# Changing an antibody Fv against elongation factor 1-beta

Target, elongation factor 1-beta from Candidatus Aenigmatarchaeota archaeon: MGDVAVSLKIMPESPDTDLEKIKEDISKKIEIKDSKIEPLAFGLKALKILIIIPDEGMKNIENEIRSIDGISEVEIESSTVV

Starting Fv, numbered sequentially along each chain: VH: EVKLQESGAELVKPGASVKLSCKASGYTFTDYYYDWVKQRPGQGLEWIGNIDPEDGETNYNEKFKNKATLTVDTSSSTAYMQLSSLTSDDSAVYYCARNPKSNSKKPKDFTLFWGQGTSVTVSS VL: DIVMTQSQKFMSTSVGDRVSITCKASQNVYPVVSWYQQKPGKSPKPLIYWAKMRDTGVPDRFTGSRSGTDFTLTISNVQSEDLADYFCEQLLSYPVTFGAGTKLELK

All structures and binding outcomes here were computed rather than measured.

## Round 1: VH S102P + VL S93E

The VH S102P + VL S93E variant was predicted to bind less strongly than the starting design, which remained the incumbent. VH S102 had rested against target L44 and shared a backbone hydrogen bond with target F42, while VL S93 only grazed target A41. The variant could not be placed reliably. Proline lacks an amide hydrogen and restricts the backbone, so it may have disturbed that bond, but neither change was tested alone.

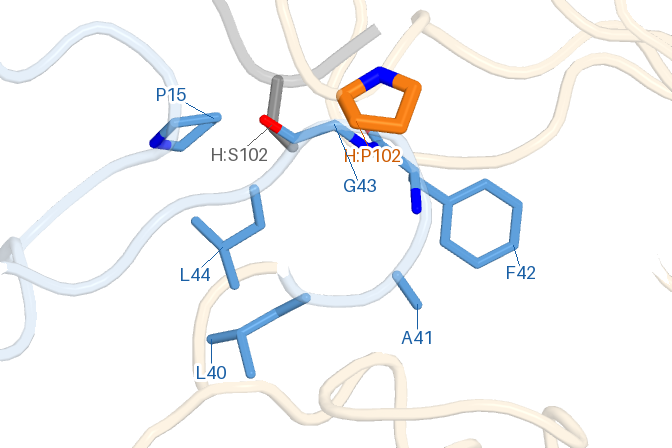
VH S102P is overlaid on the earlier pose near target F42 and L44, with the old side chain gray, the new one orange and target residues blue. Dashes in these pictures mark polar contacts in a single prediction; only those that persist from model to model count as bonds in the text.

## Round 2: VL Y94L

With VL Y94L, predicted association was strongly disfavored relative to the incumbent. The tyrosine had lain against target A41 and F42 and hydrogen-bonded to the latter's backbone. No dependable pose emerged for the variant, but leucine has neither the ring nor the hydroxyl that presumably supported those contacts.

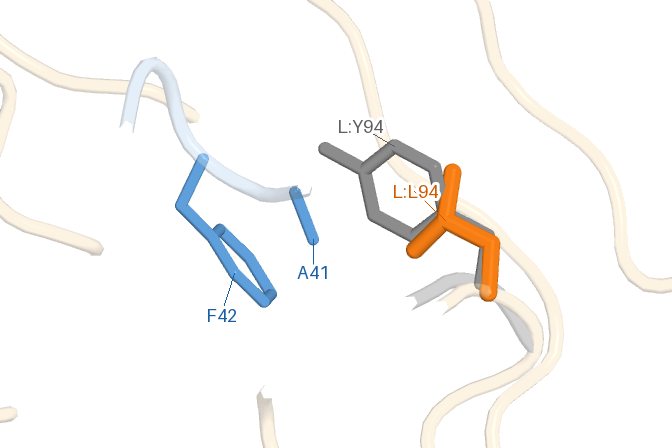
VL Y94L is overlaid on the earlier pose beside target A41 and F42.

## Round 3: VH F110Y

Modelled binding deteriorated after VH F110Y. The phenylalanine had packed against target P15. An added hydroxyl can be costly to bury without a partner, although the variant's placement was too uncertain to confirm this explanation.

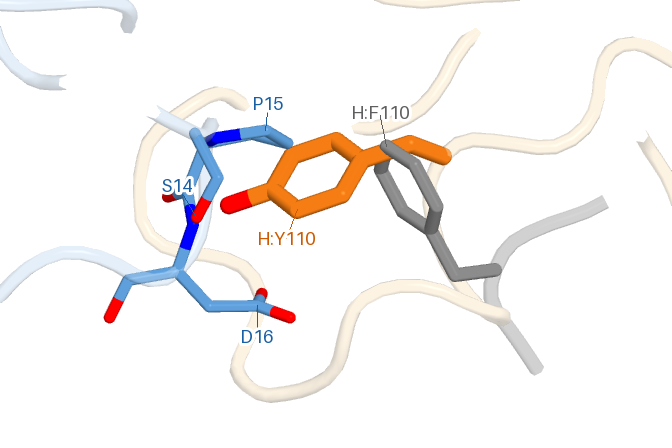
VH F110Y is overlaid on the earlier pose near target S14, P15 and D16.

## Round 4: VH P100T + VH S102N

The computed verdict on VH P100T + VH S102N was a loss. VH P100 had only brushed target F42, whereas VH S102 had bonded to its backbone and touched target L44. Removing the proline might have loosened CDR-H3, but with paired changes and no trustworthy pose, the cause stayed unresolved.

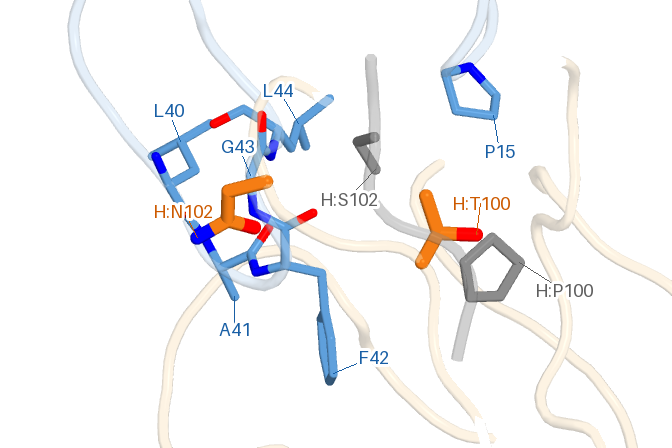
VH P100T + VH S102N is overlaid on the earlier pose near target P15, F42 and L44.

## Round 5: VH N99H

The VH N99H variant was predicted to bind more strongly and replaced the starting design as the incumbent. Both asparagine and histidine contacted target F42, and elsewhere VL P31 no longer packed against target S72. The contacts alone did not explain the gain, though histidine's flat ring plausibly fitted the target's phenyl ring better than an amide did.

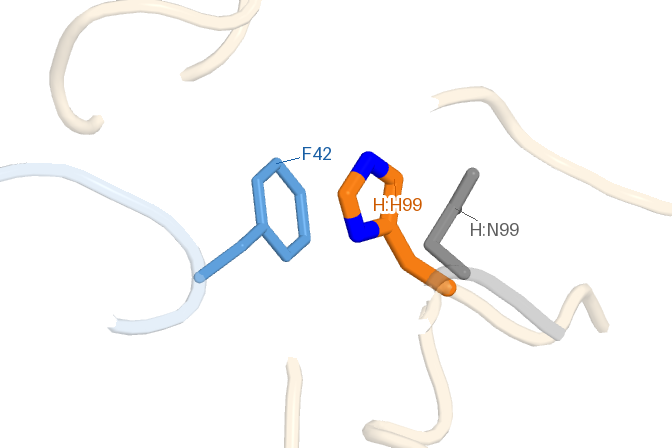
VH N99H is shown beside target F42.

## Round 6: VH F110V

For the binder carrying VH F110V, modelled association was disfavored. In the incumbent, VH F110 reached target P15, F42 and L44, whereas valine held no lasting contact. It was probably too short to reach this nonpolar patch, and phenylalanine stayed.

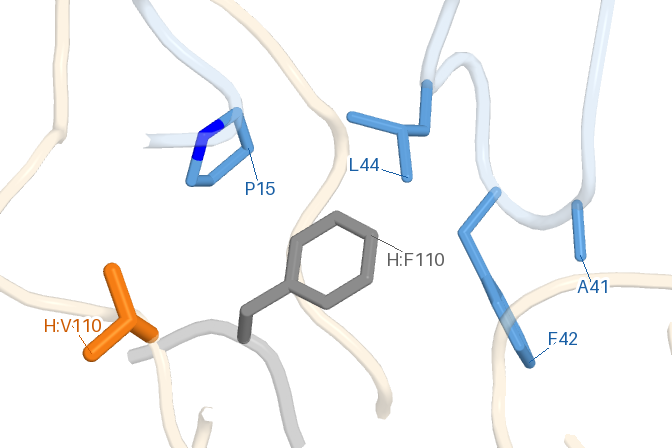
VH F110V is shown with target P15, F42 and L44.

## Round 7: VH S102Y + VL P31F

Predicted binding improved after VH S102Y + VL P31F, and both changes were carried forward. VH Y102 traded serine's hydrogen bond to the target P15 backbone for packing against target P15 and F42. It kept the backbone bond to target F42 and the contacts with target G43 and L44. VL F31 settled against target S72, which proline had scarcely reached.

Elsewhere, VH N103 gained a hydrogen bond to the target G43 backbone and a contact with target K45, while VH F110 exchanged target L44 for D16. The larger rings may have filled out the interface, but their separate contributions were unknown.

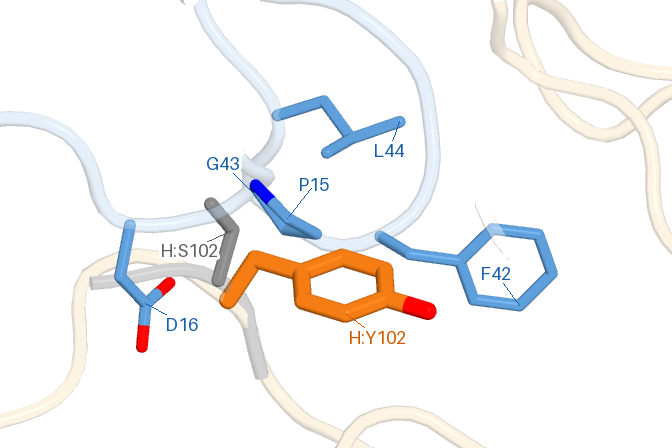
VH S102Y is shown with target P15, F42, G43 and L44.

## Round 8: VL Y30Q

VL Y30Q was computed to be a large loss. The tyrosine had spanned target K9, M11, E73 and E75, hydrogen-bonding to the last. Glutamine retained only target M11 and E73. Other contacts rearranged, and VH N103 lost its bond to target G43. A broad ring with a polar tip apparently suited these strands, where methionine lay among charged residues.

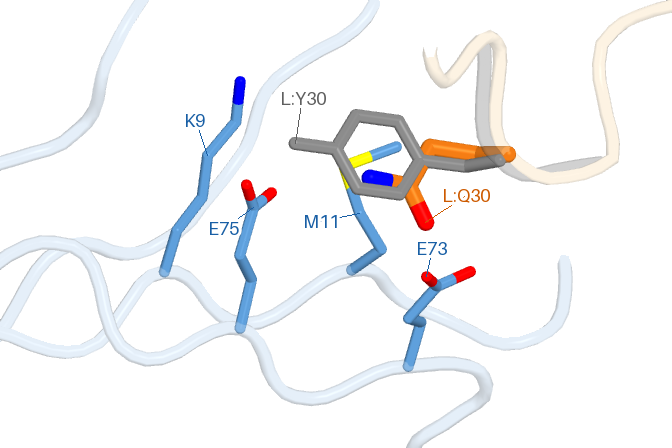
VL Y30Q is shown with target K9, M11, E73 and E75.

## Round 9: VL W50S

The VL W50S variant was expected to bind less strongly than the incumbent. Tryptophan had covered target P12 through P15 and L44, and hydrogen-bonded to the target E13 backbone. Serine maintained none of this, and contacts made by VH N103, VH F110 and VL F31 also lapsed. The small side chain presumably could not replace the indole's surface and reach.

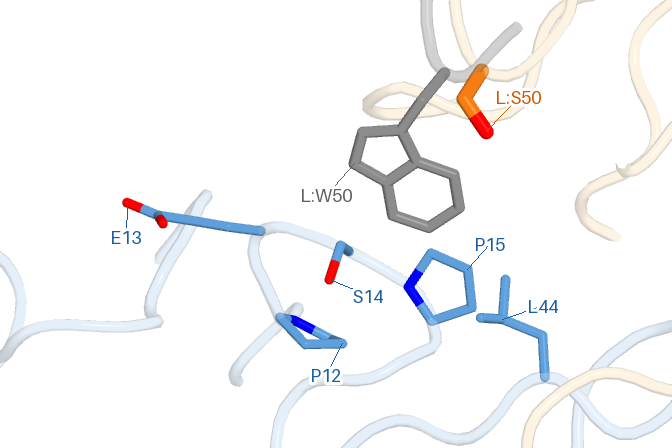
VL W50S is shown with target P12 through P15 and L44.

## Round 10: VH L112S

With VH L112S, predicted association was favored, and the variant became the incumbent. Neither leucine nor serine made persistent contact with the target, so the contacts offered no explanation. An indirect effect on the shape of CDR-H3 was one possibility.

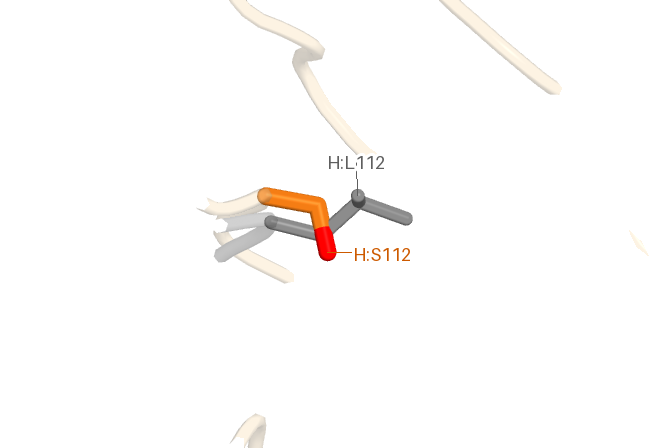
VH L112S is shown with no target residue near enough to draw.

## Round 11: VH Y102F

Modelled binding remained comparable after VH Y102F, and the incumbent kept its tyrosine. Both rings lay against target P15, F42 and L44, with the backbone bond to target F42 intact. The hydroxyl therefore seemed dispensable.

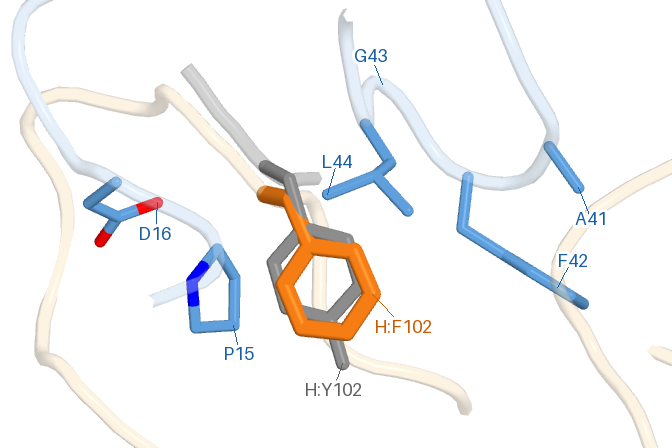
VH Y102F is shown with target P15, F42 and L44.

## Round 12: VH Y102I

The computed verdict on VH Y102I was a loss. Isoleucine preserved tyrosine's partners and backbone bond and even added target G43, but VH N103 lost touch with target K45. Taken with the phenylalanine result, this suggested that a flat aromatic shape mattered more than hydrophobicity alone.

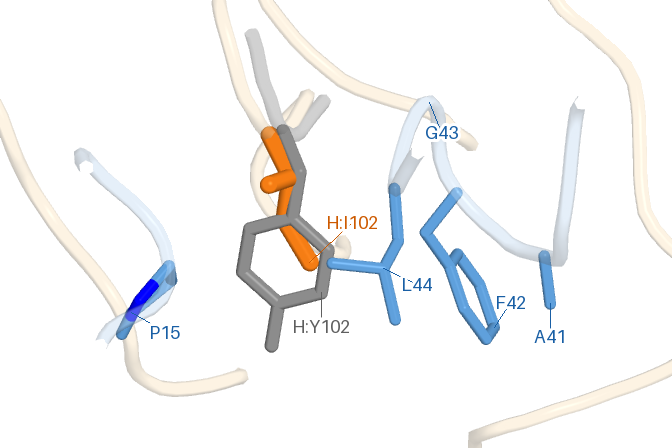
VH Y102I is shown with target P15, F42, G43 and L44.

## Round 13: VH Y33T + VL Y94L

The VH Y33T + VL Y94L variant was predicted to bind far less strongly. Both tyrosines had pressed against target F42, and neither replacement engaged the target consistently. The pose shifted: VH D35 left target F42 and VH Y102 left target P15 and L44, while VH F110 and VL Y30 found new partners. The pocket around target F42 had probably been disrupted. Because VL Y94L alone had been very damaging earlier, the cost of VH Y33T remained uncertain.

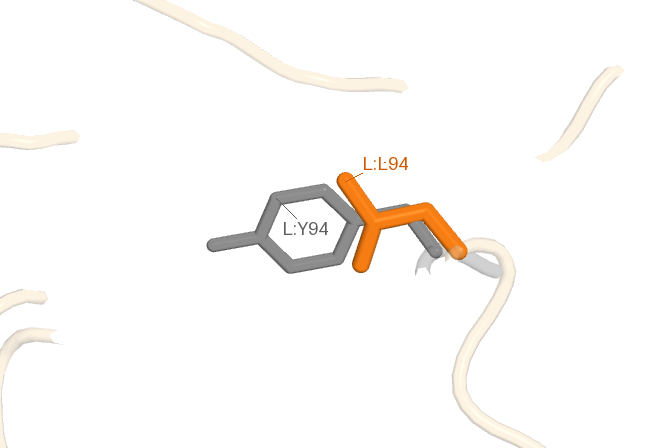
VL Y94L is shown with the earlier binder overlaid on the new pose and no target residue near enough to draw.

## Round 14: VH N103I

For the binder carrying VH N103I, computed association was disfavored relative to the incumbent. Asparagine had hydrogen-bonded to the target G43 backbone and leaned on target K45, and isoleucine did neither. This site appeared to need a polar side chain.

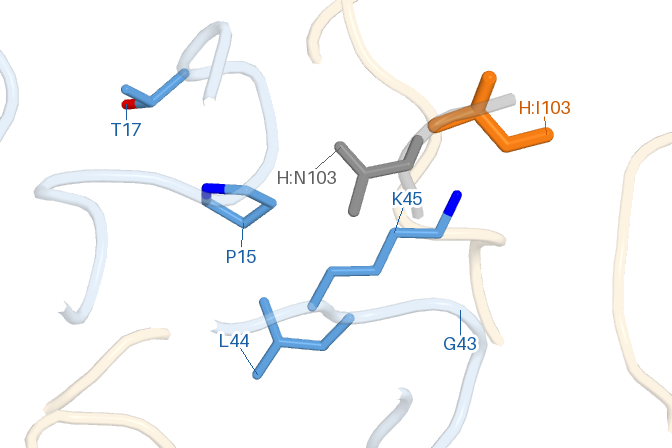
VH N103I is shown with target G43, L44 and K45.

## Round 15: VH D35N

Predicted binding stayed about the same after VH D35N, which was not adopted. Aspartate and asparagine both touched target F42, suggesting that their shared shape mattered more than the negative charge.

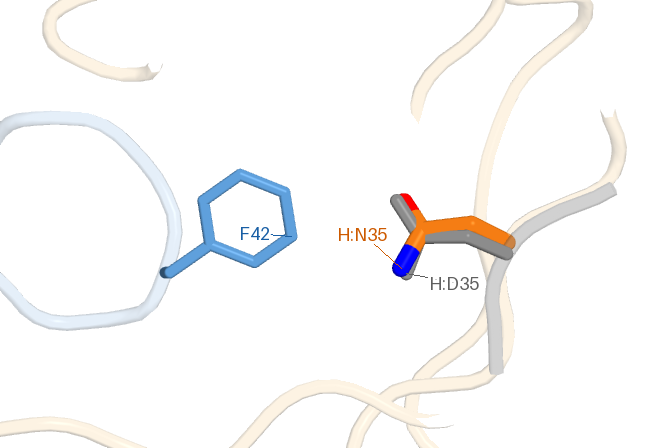
VH D35N is shown beside target F42.

## Round 16: VH H99S

VH H99S was computed to be a loss, so histidine stayed. Serine still contacted target F42, but VH N103 lost its hold on target G43 and K45. Histidine had now outperformed two smaller residues, perhaps by filling the pocket better and steadying the loop.

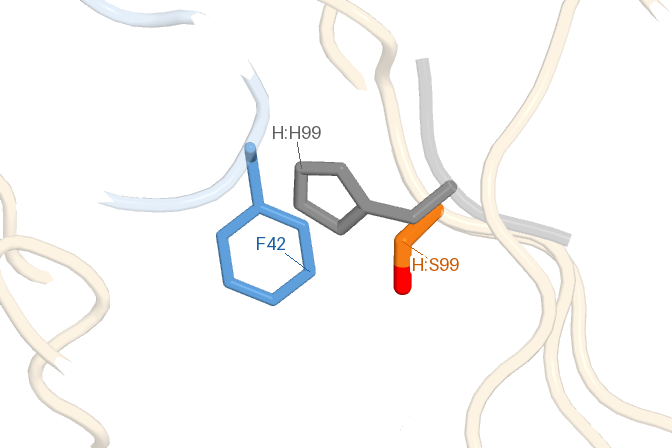
VH H99S is shown beside target F42.

## The resulting design: VH N99H + VH S102Y + VH L112S + VL P31F

The best design overall was the incumbent established in round 10: VH: EVKLQESGAELVKPGASVKLSCKASGYTFTDYYYDWVKQRPGQGLEWIGNIDPEDGETNYNEKFKNKATLTVDTSSSTAYMQLSSLTSDDSAVYYCARHPKYNSKKPKDFTSFWGQGTSVTVSS VL: DIVMTQSQKFMSTSVGDRVSITCKASQNVYFVVSWYQQKPGKSPKPLIYWAKMRDTGVPDRFTGSRSGTDFTLTISNVQSEDLADYFCEQLLSYPVTFGAGTKLELK

It was predicted to bind far better than the starting Fv, and its interface was modelled with confidence.

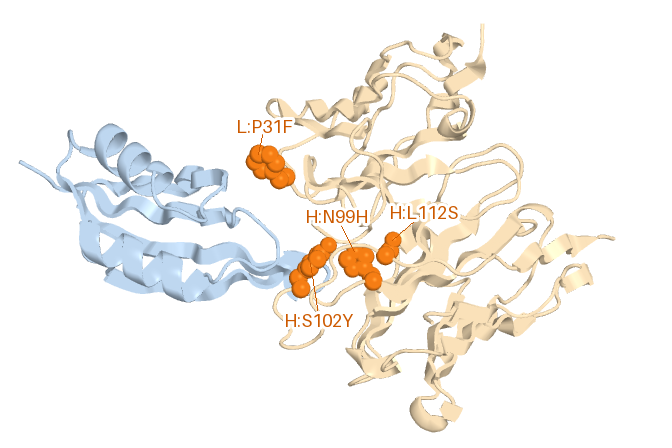
The whole final complex is shown with the target pale blue, the binder pale orange and the side chains changed from the start as orange spheres.

## What the target wants from a binder

The predictions favored enclosing target F42 with VH Y33, D35, H99 and Y102 and VL L91, Y94 and V96. Histidine was the best residue tried at VH 99, either tyrosine or phenylalanine served at VH 102, and VH 35 accepted aspartate or asparagine. Hydrogen bonds from VL L92, VL Y94, VH Y102 and the polar VH N103 secured the target backbone from A41 to G43.

Around this pocket, the models favored large rings: VL W50 and VH F110 against the loop containing target P15, and VL Y30 across target K9, M11, E73 and E75. VH S112 helped without direct contact, while VL F31 was favored only as part of a pair.

The predictions argued against replacing interface rings with smaller or aliphatic side chains, above all at VL Y30 and VL Y94. They also disfavored adding a hydroxyl to VH F110 or exchanging the amide of VH N103 for a branched hydrocarbon.